Q: A proline sits within a helix at the binding site of this target, a cell wall galactomannoprotein from Nectriaceae. What surrounds it, and how does the minibinder fit?

The target sequence is MHFKILAFIVAALAAAAQAEHSAQNIVSSLSKVSGLVRAATKTADSIGGNSYRGAVPRLVINTRNIIGLLTGEVQNSLAGLGSIGGDNDDEDICEAFNKFTKTQTKFLGTIASKGDVLTGGPAELVIANILHALKGGVDGVAAGVIDGAPTCQTAAANKKALDEALDEALESIS

The starting binder is SYEELLKAFKKAMLDLIKERIAILEAEIASPKTSKEQKKADKKEIKYLKKGQKAVEELYEELMAQ

Predicted complex (target, then binder):
């Protein structure tokens, strides 16, 4: 039954190609959002005296765009993956999520470092509100990685690091 | 211009808060949502409305300069 063997081989190759394409989309979208987070980190780092008036509005816009990408493109790509991925696909997603975690944690640490400047006015509650929304986006992505890349052994630790960084940032401006 | 930046900031933040409130109101209306979750959702809506006020206040403060 050479036709049945060939059909099995073709189906296996098609499944492998589909998993590779889905993993590439996830890695690409995580890299894209990491780029936005790096740009937002520069905005957050510039917060201070006279730069406050421009930097805080820009930071809100930057963070809103990050949230949109996390809750849209990134989470949707992860949900579409399912459990089809192989060990190599999980490894690529895991590495991208590790890099995202480091980048996102640096952003949150930068905001935390500006607590004195941000506390005591309406910017405090504005930033707190956008950080709460960011937490929802980040938690959704972390859950998607844990479910969609089950061999990623750093995913739970990354989620914990992100949760701690968010809590520290929120504490610093309260 | 700086005024355009401030208008974009205000719109971005108010749209985000409005979207979140709408999601929470839909959850409160659902019979599948637990009583505890509905109570938490109502508390979050009160917090988000304080956030709306803070966005308006920050906008007015920055526009006045």

A: The target's Pro57 lies beside nonpolar Val60 and Ile61, flanked by Arg53, Arg58 and Arg64. The binder lays two helices across this patch and the target's helical stretch from Pro122 to Ala133. All structures and outcomes here are computed, with nothing measured in a lab. Each binder mutant is compared with the template, the best design so far.

Q: Should I expect Leu6Gln + Glu57Tyr to leave binding intact, or change it?

A: Change it, much for the worse, by prediction. Binder Gln6 still touches target Pro57 and adds a hydrogen bond to Arg53's backbone, while Tyr57, like the glutamate, rests on target Pro122. However, binder Tyr2 loses its own bond to that backbone, and Leu62 leaves Pro57. A polar group may suit the proline's ring poorly, but neither mutation is tested alone.

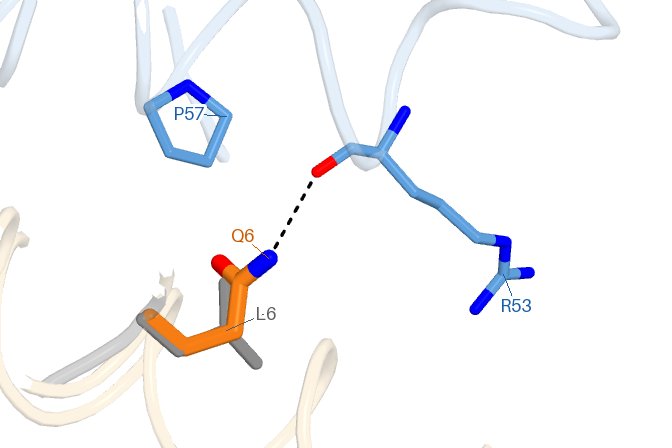
Leu6Gln near target Arg53 and Pro57, with the old side chain gray, the new one orange and target residues blue. Here and below, any dashes link polar atoms that lie close in one sampled model; the text counts only contacts that most of the models share.

Q: Is binding preserved in the Glu61Ile mutant?

A: Yes, essentially preserved in the prediction. The glutamate only grazes target Pro122, whereas isoleucine packs against it. The added nonpolar contact brings no clear benefit, so the template stays.

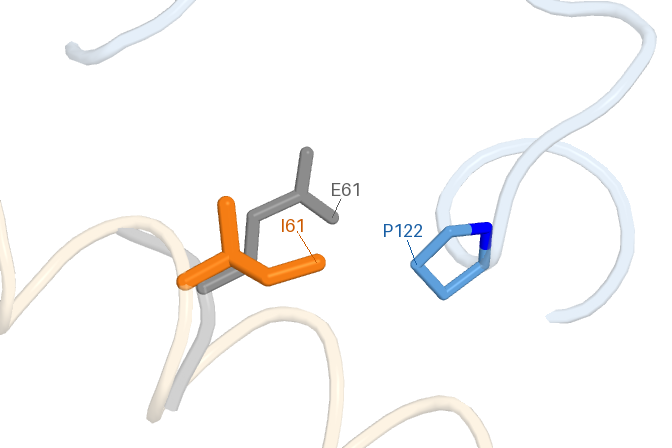
Glu61Ile beside target Pro122.

Q: What does Leu5Phe do to the interaction?

A: It is predicted to loosen it greatly. Phenylalanine keeps leucine's contacts with target Pro57 and Arg58 and reaches Ile61, while binder Leu16 picks up target Ile67. These gains don't explain the decline, though the rigid ring may fit less comfortably.

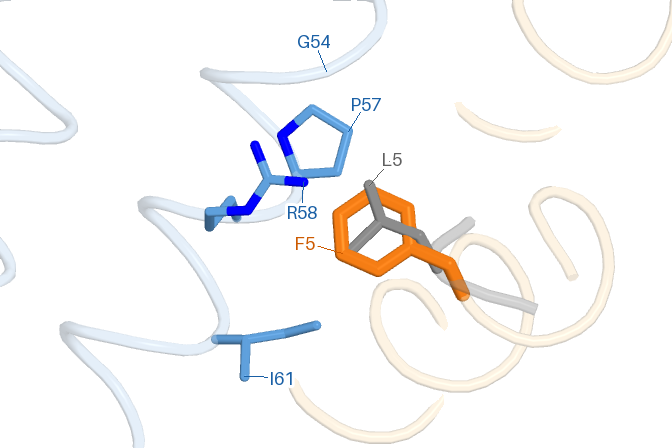
Leu5Phe with target Pro57, Arg58 and Ile61.

Q: Should Tyr2Glu + Phe9Ala change binding?

A: Yes, predicted binding is far worse, and the binder has no reliable placement. In the template, Tyr2 packs against target Arg53 and bonds to its backbone, while Phe9 covers target Pro57, Val60, Ile61 and Val126. Alanine is too small to cover that patch, a plausible cause, although both rings disappear together.

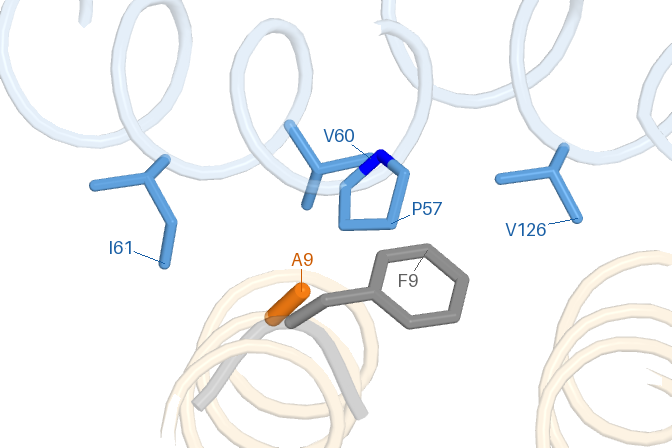
Phe9Ala with target Pro57, Val60, Ile61 and Val126.

Q: Does binding survive Phe9Trp?

A: It is sharply reduced in the model, again without a trustworthy pose. Tryptophan is also aromatic, but bulkier. Together with the alanine mutant, this suggests that the space between target Pro57, Val60, Ile61 and Val126 is about phenylalanine's size.

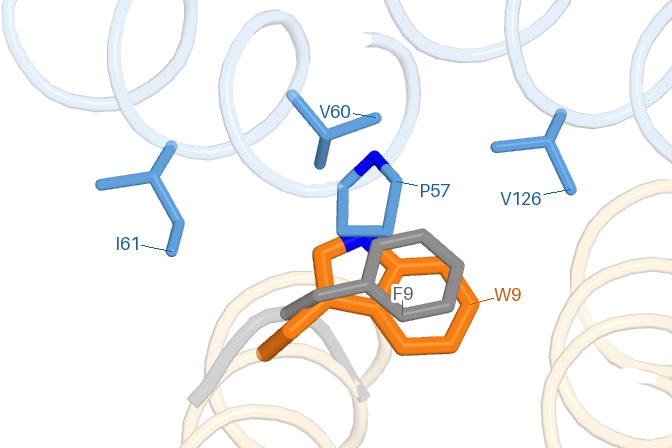
Phe9Trp among target Pro57, Val60, Ile61 and Val126.

Q: Say what Tyr2Glu + Leu62Phe does to the interaction.

A: It loosens the computed interaction. Binder Glu2 forms a salt bridge with target Arg53 in place of tyrosine's bond to the backbone. Phe62 keeps leucine's contacts with Arg53 and Pro57, adding target Tyr52 and a backbone hydrogen bond with Arg53. Meanwhile, binder Gln65 loses its bond to Arg53, and Tyr47 leaves target Asn129. The gains apparently fall short of the losses, and either mutation could be responsible.

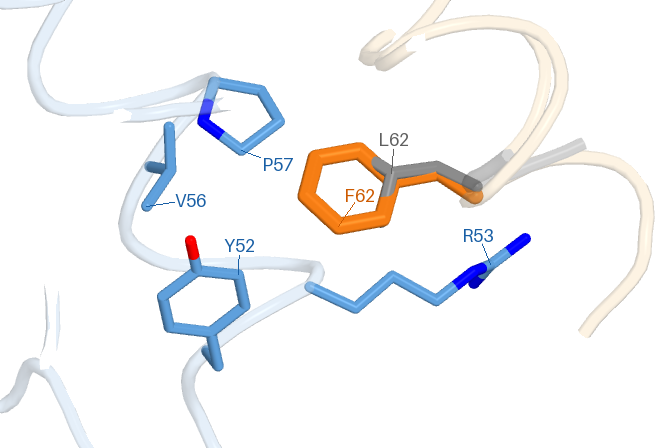
Leu62Phe near target Tyr52, Arg53 and Pro57.

Q: Will Leu48Met leave binding intact, or change it?

A: Change it, for the better, by prediction. Leucine hardly reaches target Asn129, but the longer, flexible methionine settles against it. Binder Leu16 and Arg20 gain contact with target Ile67 and Ala133, respectively, while Ala54 leaves target Pro122. The benefit may come from closer seating at this end of the site. This mutant becomes the template.

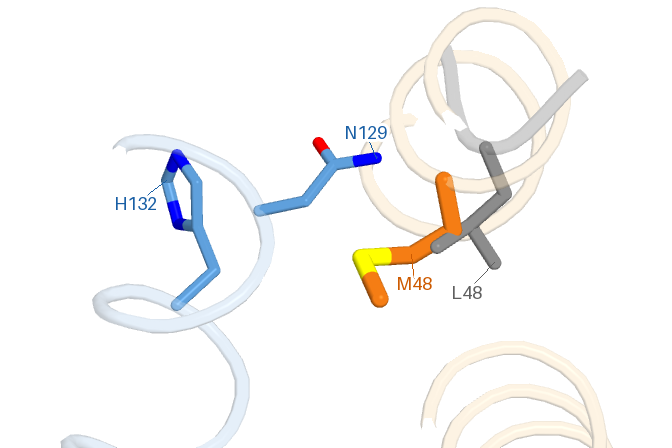
Leu48Met beside target Asn129 and His132.

Q: Is binding preserved with Ala8Glu + Tyr47Phe?

A: Preserved and improved, the model predicts. Binder Glu8 packs against target Ile61, which alanine only brushes. Phe47 keeps tyrosine's contacts with target Leu125, Ala128, Asn129 and His132, so the hydroxyl seems dispensable. Binder Phe9 loses touch with target Val126. The credit can't be divided between the mutations, and both enter the template.

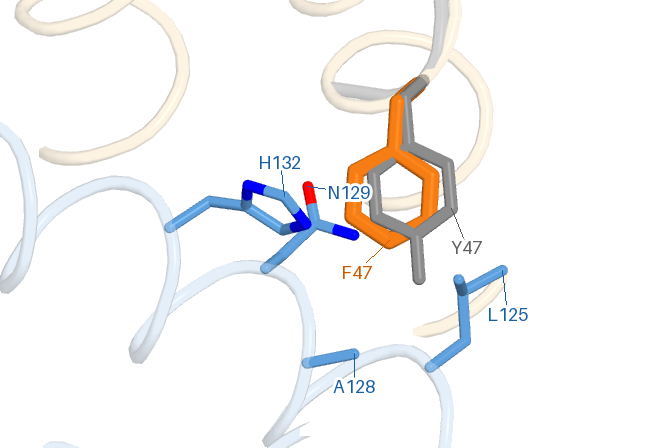
Tyr47Phe against target Leu125, Ala128, Asn129 and His132.

Q: What does Met13Arg + Leu58Val do to the interaction?

A: The prediction is a severe loosening, with no dependable pose. In the template, Met13 nestles among target Val60, Val126, Asn129 and Ile130, and Leu58 covers target Pro122, Ala123 and Val126. Arginine would put a charge in mostly nonpolar surroundings, while valine shortens the reach and suits helices less well. Either could be costly.

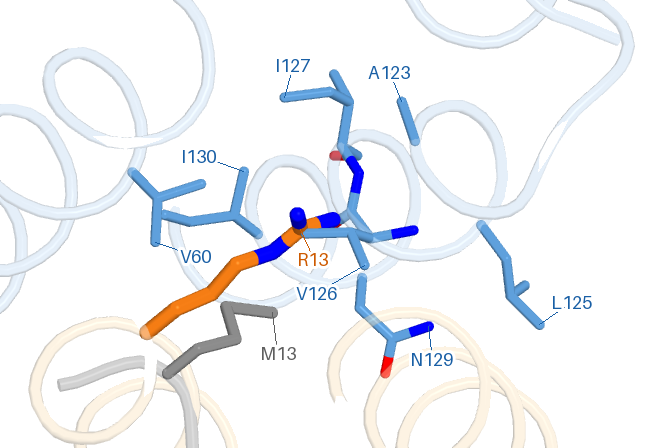
Met13Arg, overlaid on the template's pose, near target Val60, Val126, Asn129 and Ile130.

Q: Should I expect Lys42Arg to alter binding?

A: No, expect it to stay intact. Both side chains are positive, and neither makes lasting contact with the target. The template keeps lysine.

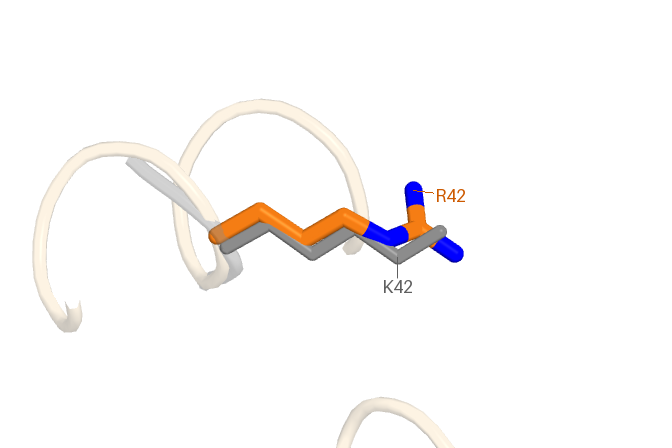
Lys42Arg, with no target residue close enough to draw.

Q: Is binding preserved in Phe47Tyr + Ala54Glu?

A: No, predicted binding falls steeply. Both positions keep their partners, and binder Ala12 even gains target Ile61, so the contacts offer little explanation. Earlier templates accommodate Tyr47, which casts suspicion on binder Glu54, now a charged residue against the target's nonpolar Leu125. That mutation is not isolated, though.

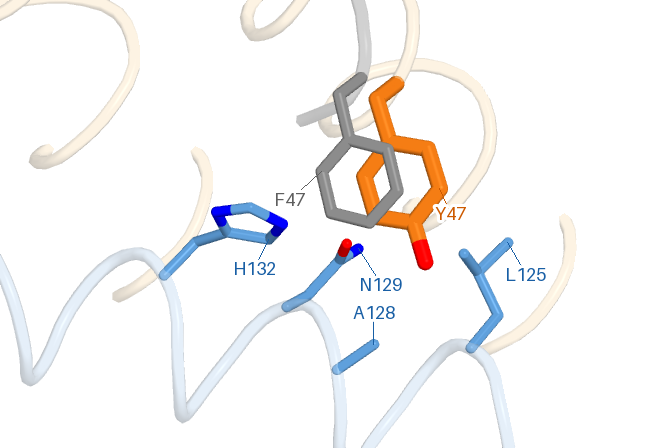
Phe47Tyr with target Leu125, Ala128, Asn129 and His132.

Q: Say what Gln65Glu does to the interaction.

A: Nothing notable, as the modelled interaction holds. The binder's last residue still lies against target Arg53 and adds a salt bridge. An ion pair at a loose chain end may be worth little in water, and it is not carried forward.

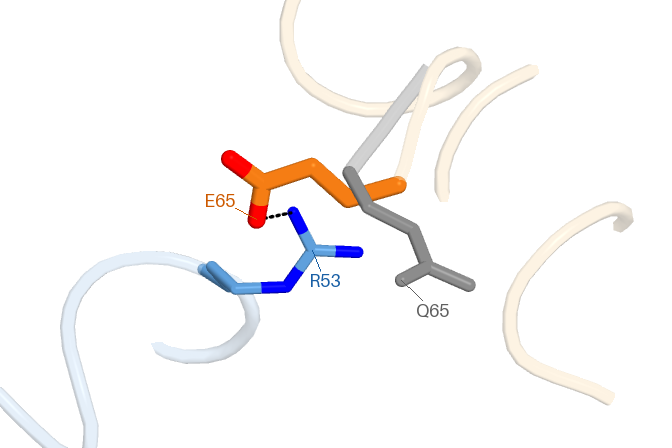
Gln65Glu beside target Arg53.

Q: Would Gln65Asn change binding?

A: It is predicted to leave it intact. The shorter residue trades packing on target Arg53 for a backbone hydrogen bond with it. This position seems tolerant of polar replacements, and glutamine stays.

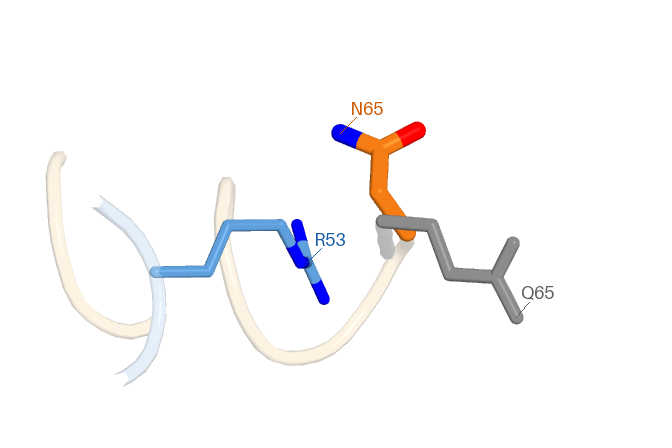
Gln65Asn near target Arg53, with the old binder overlaid on the new pose.

Q: Is binding preserved with Tyr2Arg?

A: No, it's reduced in the prediction. Arginine scarcely meets target Arg53, giving up tyrosine's packing and its bond to the backbone. Like charges may repel, but the glutamate mutant with a reliable pose also lacks that bond, hinting that tyrosine offers something neither charge replaces.

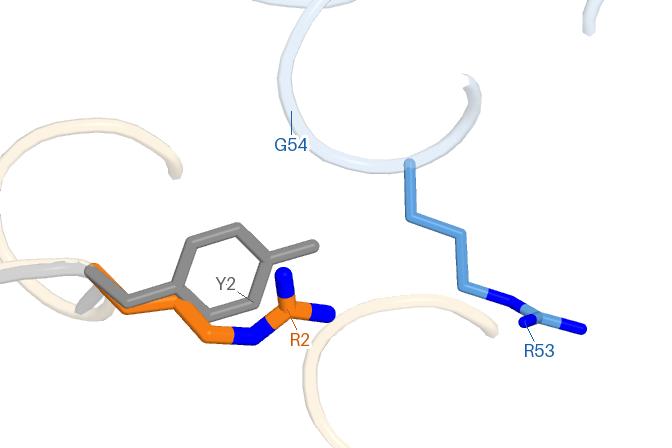
Tyr2Arg near target Arg53 and Gly54.

Q: What does Glu8Asp do to the interaction?

A: Nothing notable is predicted. The shorter aspartate only skims target Ile61, suggesting that glutamate's packing there contributes little. The template is unchanged.

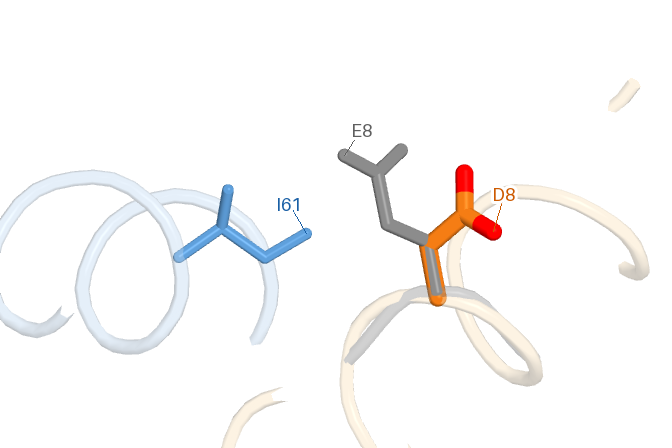
Glu8Asp beside target Ile61.

Q: Should Arg20Glu leave binding intact, or change it?

A: Change it, for the worse, in the model. Either side chain packs on target Ala133, but the surroundings shift. Binder Glu19 loses its salt bridge to target Arg64, and Met48 leaves target Asn129. Binder Phe9 and Val55 regain target Val126, and binder Glu44 bonds to target His132, apparently without making up the loss. The charge reversal may act indirectly, by reseating the helices.

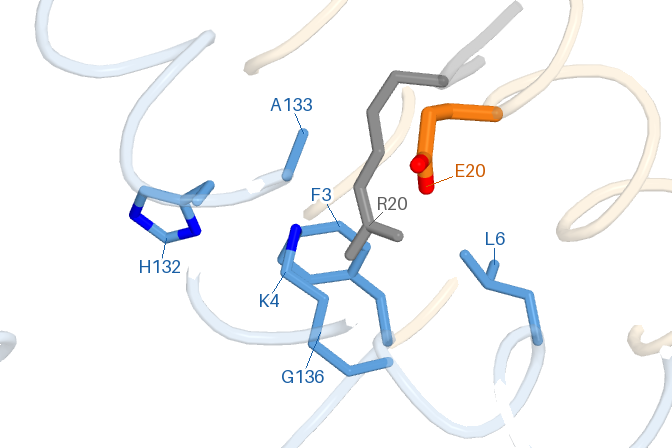
Arg20Glu near target His132, Ala133 and Gly136.

Q: Which design comes out best?

A: The template carrying Ala8Glu + Tyr47Phe + Leu48Met, which has a confidently modelled interface and is predicted to bind better than the start.

Its sequence is SYEELLKEFKKAMLDLIKERIAILEAEIASPKTSKEQKKADKKEIKFMKKGQKAVEELYEELMAQ

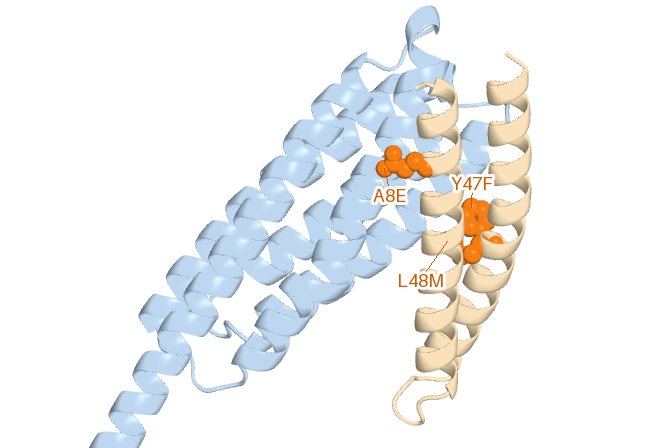
The final complex, with the target pale blue, the binder pale orange and side chains that differ from the start as orange spheres.

Q: What does this target want from a binder?

A: The predictions favor a closely fitted nonpolar core, with binder Phe9 and Leu5 by target Pro57 and, on evidence from paired mutations, Leu6, Met13 and Leu58. Near target Asn129, they favor flexible Met48 beside an aromatic ring at binder position 47, and probably a small residue at 54. At the edges, they favor keeping binder Tyr2 against target Arg53, along with Arg20 and the salt bridge from Glu19 to target Arg64. Binder positions 8, 42, 61 and 65 appear more forgiving.

They argue against larger rings at binder positions 5 and 9, charged replacements for Tyr2, an acid at 20 and, less certainly, charges against the target's nonpolar surface. An extra contact or salt bridge is not enough by itself to improve predicted binding.